# Reading a PadR-like surface, one variant at a time

An arginine sits on a loop of this target, with a long side chain that can offer a partner both a positive charge and a surface to rest against. The target is a PadR-like family transcriptional regulator from Halorientalis, and the binder is a 73-residue minibinder. Every structure and binding outcome here is a computer prediction, not a measurement.

Target sequence: MSKHDTRSADVSATDLTAFQKEALLAITRLENSDEEPYGLGIKRQLQERLGEEVNHGRLYPNLDDLVDLGLLEKEALDKRTNTYTLSEEGKELLRAYRDYVDEMVSTAL

Starting binder: MSFKIFDTLEEAYDYADENYKIIDVQHLGDEPGKMVAEIAVDSPIGEFYVYKNKEGKYVLVPKEDAKEYLKLV

Modelled complex:
Amino acid sequence: MSKHDTRSADVSATDLTAFQKEALLAITRLENSDEEPYGLGIKRQLQERLGEEVNHGRLYPNLDDLVDLGLLEKEALDKRTNTYTLSEEGKELLRAYRDYVDEMVSTAL
Amino acid sequence: MSFKIFDTLEEAYDYADENYKIIDVQHLGDEPGKMVAEIAVDSPIGEFYVYKNKEGKYVLVPKEDAKEYLKLV
Repeated sequence: MSKHDTRSADVSATDLTAFQKEALLAITRLENSDEEPYGLGIKRQLQERLGEEVNHGRLYPNLDDLVDLGLLEKEALDKRTNTYTLSEEGKELLRAYRDYVDEMVSTAL
Repeated sequence: MSFKIFDTLEEAYDYADENYKIIDVQHLGDEPGKMVAEIAVDSPIGEFYVYKNKEGKYVLVPKEDAKEYLKLV
């Protein structure tokens, strides 16, 4: 790990499953597109990326785990709708992950 | 094939919540002839789509039946 990038609280990208990392990236994509990151919107992004069905029984527990880890913030928009946004810790984790990948690609490619 | 039809989107949500327990909803719009919402439910059905028909009514369609519904419209 580079010295610069891994001072986020207690969690690094290597502590997450591949699915959880993809979920964080899907949320990042939605936030960058000015779309509210609804759970069902995240699901569609994941299905497009992974090329397979993502059922709600897999999706929602993983989103809640990421909230419990402090990487996402869950907010109710109304009585039936929740959004999941990146916390500051989640953003730090993703920035460190980006820097790690960039380092590895730059030395090998 | 017959689907539940409602005068308002809220009535469709209430029906889905009463019968299947809603986990999450994504509102997509309110344009006639289009899907206007997606509903995740805590049941083996999994998901419903809500379409607004040309008469301005809201049609609750299980996701697995969406292809069949779209052939009728």

Each variant is built on the incumbent, the best design so far, and its changes carry forward only if it becomes the new incumbent. Changes always refer to the binder, and target residues are marked as such.

## 1. Q26D/E38Y/E47T

These changes fall on the binder's first, second and third strands. The starting design has no reliable pose, so the old residues have no assignable partners. Does this variant show enhanced affinity over the incumbent?

Prediction: No, diminished. Its placement is also uncertain, leaving no contacts to explain the decline.

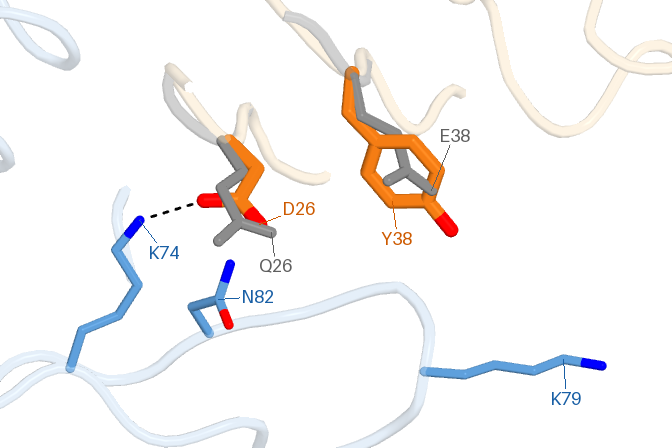
Q26D and E38Y in an overlay near target K74, K79 and N82, with old side chains gray, new ones orange and target residues blue. Dashes in these pictures mark polar contacts in a single prediction; a bond that most other predictions lack is treated as absent in the text.

## 2. Q26E/K67E

Glutamates replace Q26 on the first strand and K67 on the second helix, neither with known partners. Is this variant going to bind the target worse?

Prediction: No, about equally. The added negative charge yields no settled pose, and the starting design stays.

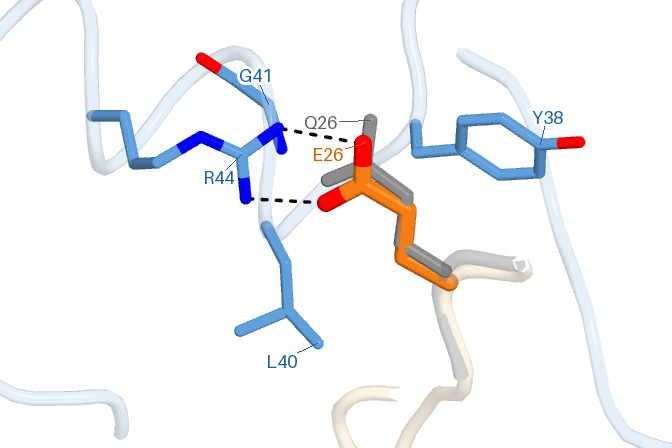
Q26E with target Y38, L40, G41 and R44.

## 3. H27P/E38V

Proline enters the first strand and valine the second, again at positions without established contacts. Any binding penalty from this pair?

Prediction: None; it's a bonus, and the variant becomes the incumbent. A credible pose emerges, with P27 against target Y38 and V38 against target L40. Compact nonpolar side chains plausibly suit this aromatic and aliphatic patch, though the two changes share the credit.

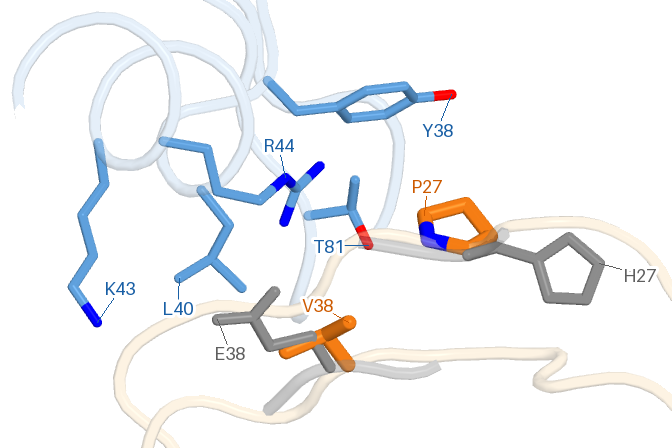
E38V and H27P with target Y38, L40, K43, R44 and T81.

## 4. A40Y/K63Y

A40, on the second strand, nestles against target L40 and H56. K63, on the second helix, forms a salt bridge with target E53 but lies near the like-charged target K43. What's the effect of two tyrosines on binding?

Prediction: Strongly negative. The pose becomes unreliable. A ring may not fit where a methyl group did, and the salt bridge is also forfeited.

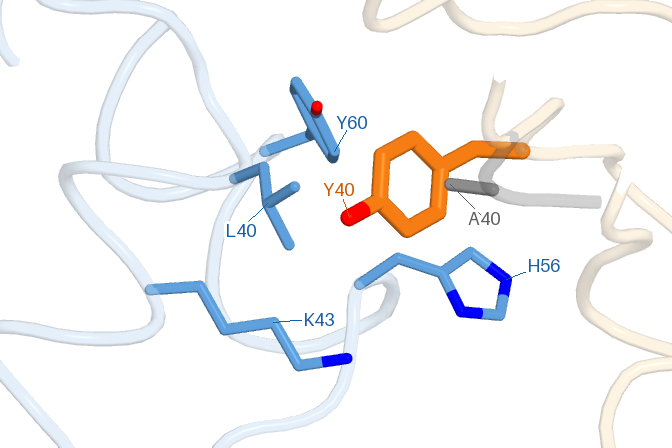
A40Y with target L40, K43, H56 and Y60.

## 5. E10K/Y13W/A40L

On the first helix, E10 pairs with target R80 and Y13 leans against it. A40 again grows beside target L40 and H56. Does this variant bind more tightly than the incumbent?

Prediction: No; binding is weaker. No dependable pose remains. Lysine would repel the arginine, and tryptophan or leucine could crowd the interface.

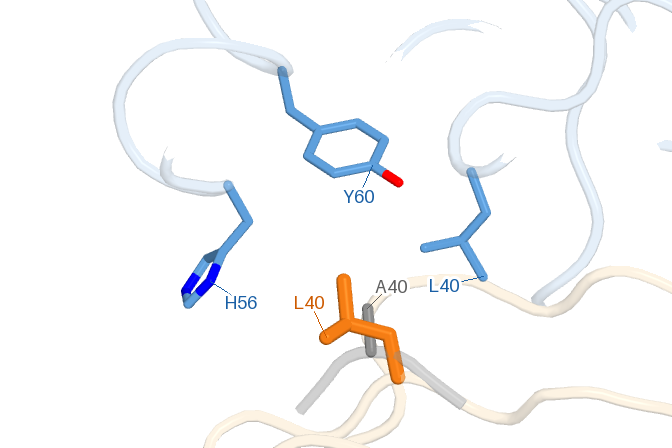
A40L with target L40, H56 and Y60.

## 6. Q26D/P27E/V38E

Q26 lies against target Y38 and L40 and hydrogen-bonds to target R44 and the backbone of target G41. P27 and V38 cover the same tyrosine and leucine, respectively. Does making all three acidic enhance affinity?

Prediction: No, it diminishes it. The binder has no clear placement. Even with an arginine nearby, carboxylates are probably poor cover for a nonpolar patch.

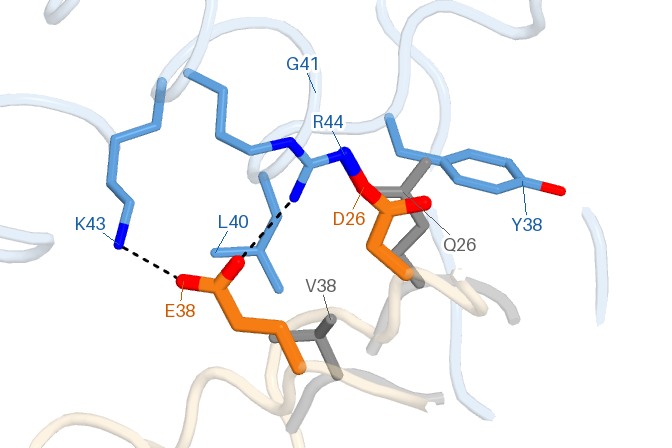
Q26D and V38E with target Y38, L40, G41, K43 and R44.

## 7. I22R/V25Q/V41L

I22, in a loop, and V25, on the first strand, both rest on target R80, and V25 also pairs with it backbone to backbone. V41, on the second strand, grazes target H56. Is this variant going to bind worse?

Prediction: Yes, worse. The pose is no longer trustworthy. Polar replacements may spoil the packing around target R80, and one brings a like charge to it.

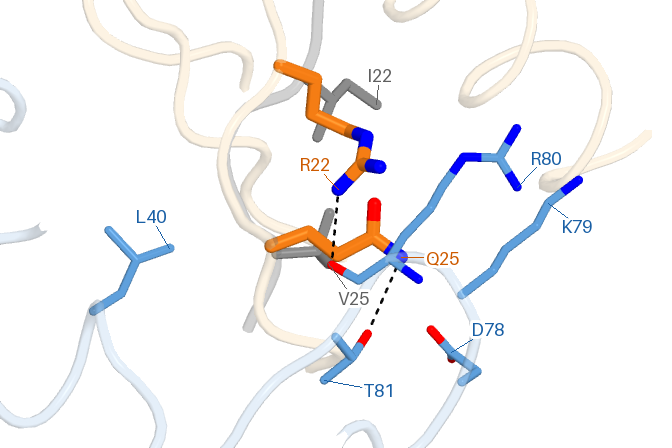
V25Q and I22R with target L40, D78, K79, R80 and T81.

## 8. I23N/D24I/Q26S

All three sit on the first strand. I23 contacts target H56 and Y60, while D24 lies against target Y60 and hydrogen-bonds to it and to the backbone of target N82. Q26 reaches target Y38, L40, G41 and R44. Any binding penalty here?

Prediction: Yes, a large one. No firm pose survives. The changes invert a nonpolar and polar pair beside target Y60, and serine is probably too short to stand in for glutamine.

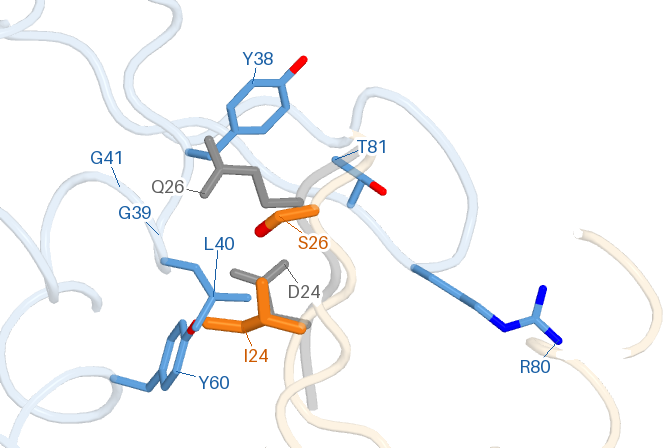
D24I and Q26S in an overlay with target Y38, L40, G41, Y60 and R80.

## 9. E10D/I23M/K63R

Each change keeps its chemical class. E10 pairs with target R80, I23 touches target H56 and Y60, and K63 pairs with target E53. What's the effect on binding?

Prediction: Negative. The placement turns uncertain. Charge and hydrophobicity are preserved, which suggests that reach or shape matters at one or more of these positions.

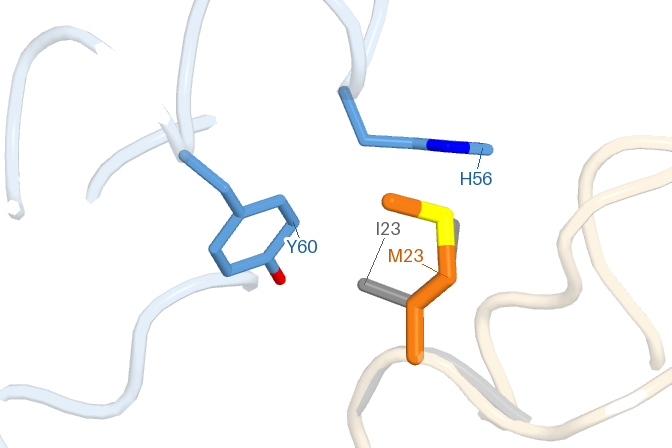
I23M with target H56 and Y60.

## 10. V25D/P27F/K63R

V25 sits against target R80, P27 against target Y38, and K63 between target E53 and K43. Does this variant bind more tightly than the incumbent?

Prediction: No; binding is much weaker. There is no convincing pose. Aspartate might seem a natural partner for arginine, but it sacrifices nonpolar packing and favors strands poorly. The other changes may contribute too.

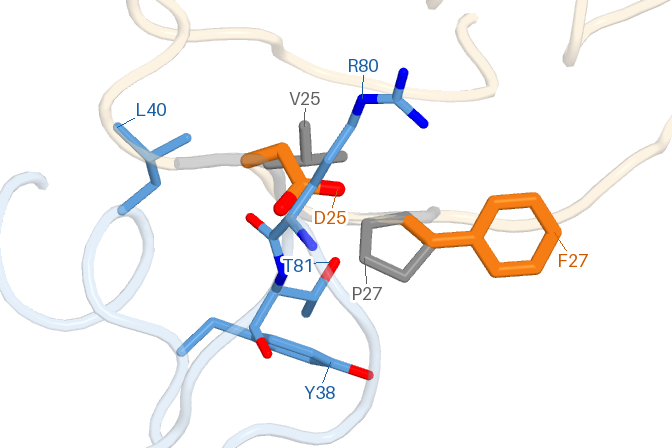
V25D and P27F in an overlay with target Y38, L40, R80 and T81.

## 11. V25L/Q26E/L28K

V25 adjoins target R80, and Q26 spans target Y38 and L40 while hydrogen-bonding to target G41 and R44. L28, in the following loop, has no lasting partner. Does this variant show enhanced affinity?

Prediction: Yes, enhanced, making it the incumbent. L25 retains the packing and backbone bond with target R80. E26 keeps its packing, gives up the bond to target G41 and forms a salt bridge with target R44, although K28 puts a like charge nearby.

The bridge is a plausible source of the gain. Q26E also appears in variant 2 with no predicted benefit, so its value may depend on the surrounding residues.

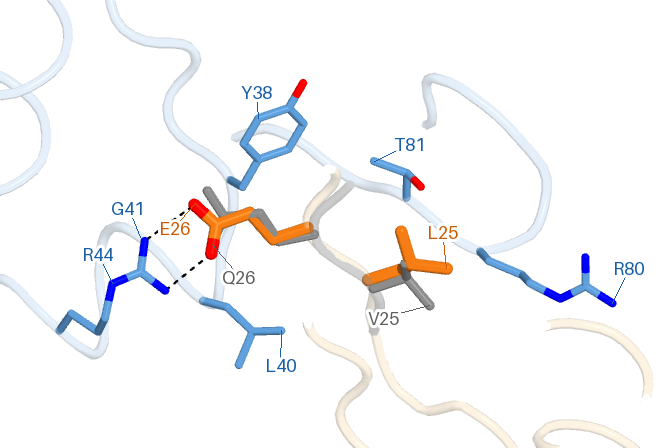
Q26E and V25L with target Y38, L40, G41, R44, R80 and T81.

## 12. I39F/V41I/I45V

I39 on the second strand and I45 in the next loop make no consistent contact, and V41 only brushes target H56. Is this variant going to bind worse?

Prediction: No, better, and it takes over as incumbent. F39 has no steady partner, but V45 meets target E53, and the backbones of I41, S43 and P44 hydrogen-bond to target H56. Meanwhile, D14 and I22 lose touch with target R80, and A40 with target H56. The loop seems to settle against the histidine, apparently outweighing those losses.

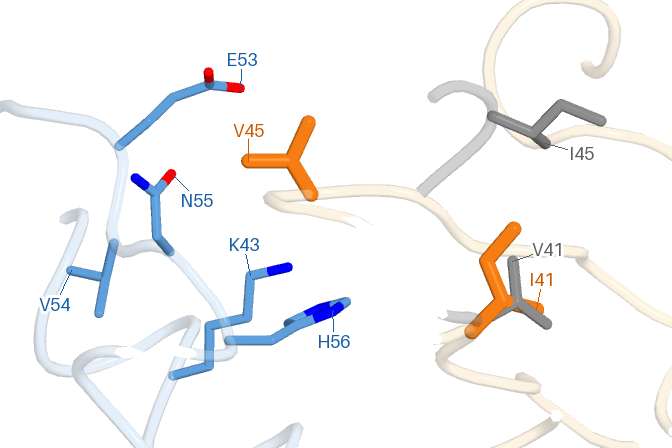
I45V and V41I in an overlay with target K43, E53, V54, N55 and H56.

## 13. I23V/I41A/S43R

I23 lies against target H56 and Y60, while I41 and the loop residue S43 bond to that histidine through their backbones. Any binding penalty from these changes?

Prediction: Yes, a heavy one. The pose loses its definition. Smaller side chains may leave gaps, and arginine may disturb the loop. Even a backbone bond can depend on the side chains that position it.

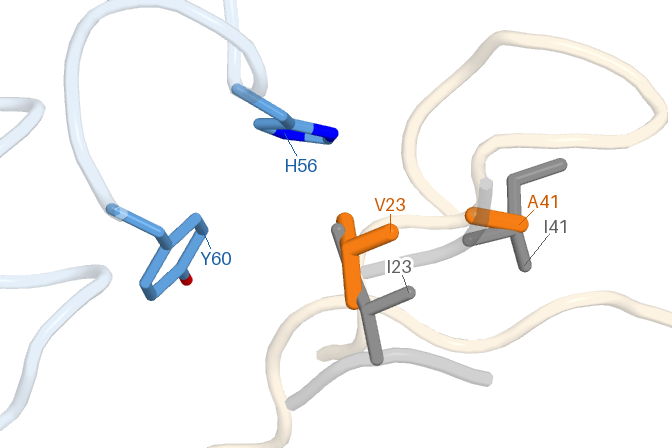
I23V and I41A in an overlay with target H56 and Y60.

## 14. E26D/E31F/S43T

E26 bridges to target R44 and lies across target Y38 and L40. E31, in a loop, has no regular partner, and the S43 backbone bonds to target H56. What's the effect on binding?

Prediction: Strongly negative. The binder cannot be placed with confidence. Aspartate may be too short to both pack and pair, consistent with variants 1 and 6, though it is never tested alone.

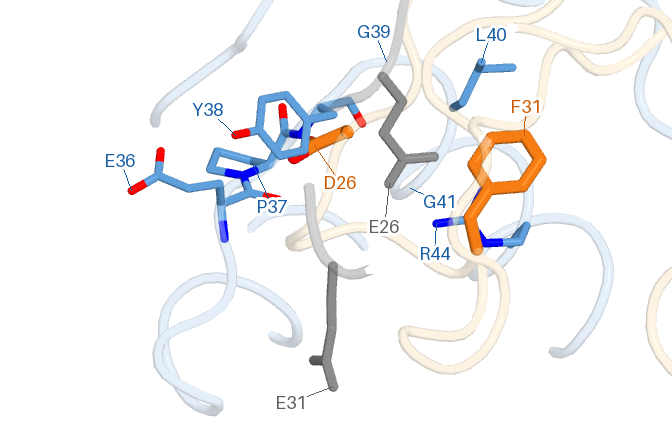
E26D and E31F in an overlay with target E36, Y38, L40, G41 and R44.

## 15. I41M/G46D

I41 makes a backbone hydrogen bond to target H56, which the loop residue G46 scarcely reaches. Does this variant bind more tightly than the incumbent?

Prediction: No; binding is far weaker. M41 keeps the backbone bond, D46 pairs with target K43, and E47 gains packing and a hydrogen bond at target H56. However, S43 and P44 lose their bonds to that histidine, and K63 approaches the like-charged target K43. The loop's shape, perhaps enabled by glycine, seems worth more than a new salt bridge.

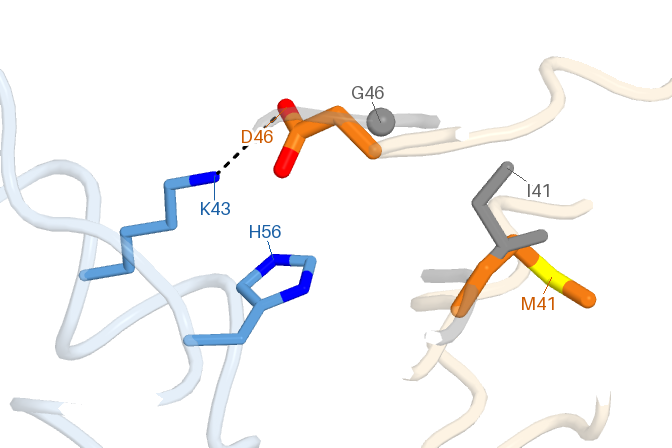
I41M and G46D with target K43 and H56.

## 16. E10I/E26I/P27G

E10 and E26 form salt bridges with target R80 and R44, respectively, and P27 rests on target Y38 and T81. Does this variant show enhanced affinity?

Prediction: No, greatly diminished. No reliable pose is found. Isoleucine cannot pair with either arginine, and glycine lacks proline's ring and rigidity, so several losses probably add up.

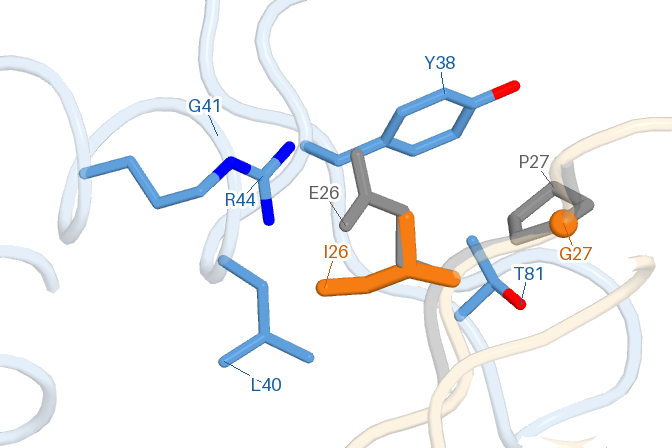
E26I and P27G in an overlay with target Y38, L40, G41, R44 and T81.

## 17. I23H/L25Y

I23 contacts target H56 and Y60. L25 lies against target R80 and makes backbone hydrogen bonds to target R80 and T81. With rings at both positions, is the variant going to bind worse?

Prediction: Yes, much worse. The pose becomes doubtful. Flat, partly polar rings may fit badly where branched aliphatic side chains sit.

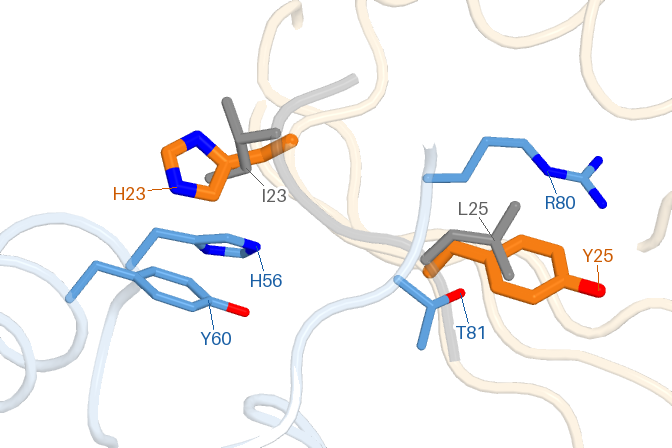
L25Y and I23H with target H56, Y60, R80 and T81.

## 18. A12L/K63E/E64S

A12 is on the first helix, and K63 and E64 are on the second. None holds a steady target contact in the incumbent. Any binding penalty from changing them?

Prediction: None; it's a bonus, and this becomes the incumbent. The new residues also stay clear of the target, yet D14 regains its salt bridge with target R80, I22 its packing there, and A40 its contact with target H56. The effect looks indirect, perhaps through helix packing or overall charge, and the contacts do not identify the responsible change.

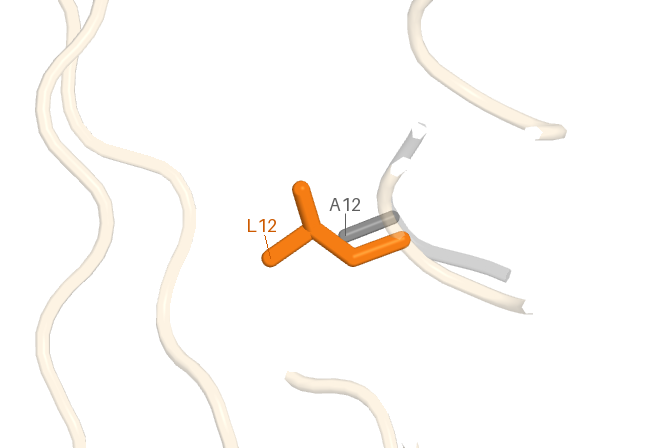
A12L, with no target residue near enough to be drawn.

## 19. I22M/L25F/E47D

I22 and L25 both lie against target R80, and E47, on the third strand, pairs with target K43. What's the effect on binding?

Prediction: Strongly negative. M22 and F25 keep the contacts with the arginine, and D47 keeps the salt bridge while adding a hydrogen bond to target H56. But P44 loses its backbone bond to target H56, and V45 leaves target E53 and N55. As in variant 15, a displaced loop may be the cost.

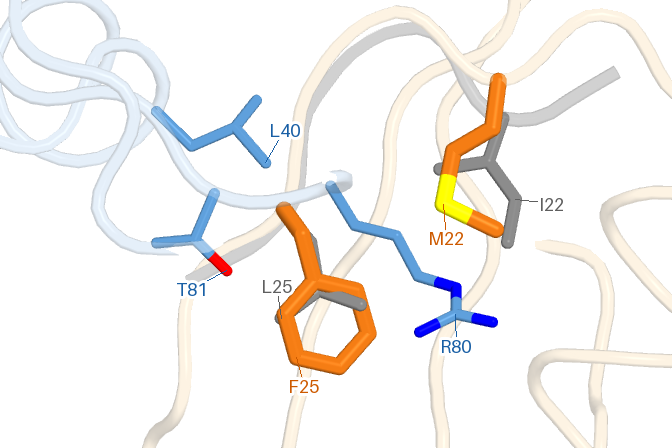
L25F and I22M with target L40, R80 and T81.

## What this target wants

The best design is variant 18, which combines H27P/E38V, V25L/Q26E/L28K, I39F/V41I/I45V and A12L/K63E/E64S. It has a confidently modelled interface and is predicted to bind far better than the start.

Final binder: MSFKIFDTLEELYDYADENYKIIDLEPKGDEPGKMVAVFAIDSPVGEFYVYKNKEGKYVLVPESDAKEYLKLV

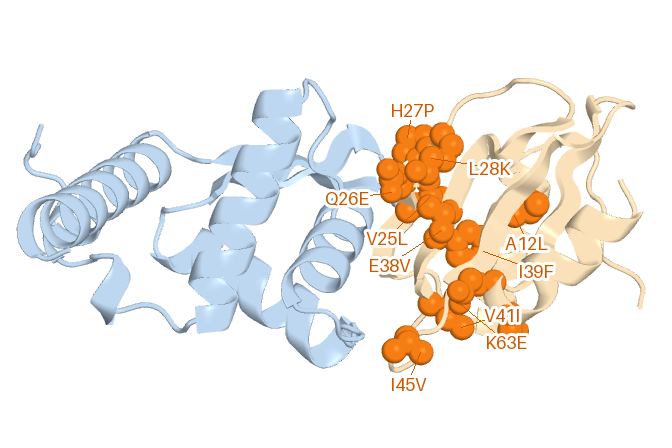
The final complex, with the target pale blue, the binder pale orange and side chains that differ from the start as orange spheres.

Because changes always come in groups, the preferences at single positions are inferences. Around target R80, the predictions favor both charge pairing and packing. The binder's E10, D14 and D17 supply salt bridges, while Y13, I22 and L25 lie against the arginine and L25 pairs with its backbone. Position 25 appears to suit valine or leucine over polar or aromatic residues.

Along the rest of the first strand, they favor isoleucine at 23 against target H56 and Y60, aspartate at 24 to hydrogen-bond with target Y60, and glutamate at 26, long enough to cover target Y38 and reach target R44. Compact nonpolar residues suit the patch at target Y38 and L40: proline at 27, valine at 38 and alanine at 40.

At target H56, they favor backbone hydrogen bonds from I41, S43 and P44, with V45 against target E53 and N55, glycine kept at 46, and E47 paired with target K43.

The predictions argue against bulk at 40, short side chains at 26, replacing I23, removing the acid at 10, and any new polar contact that comes at the expense of the loop's hold on target H56.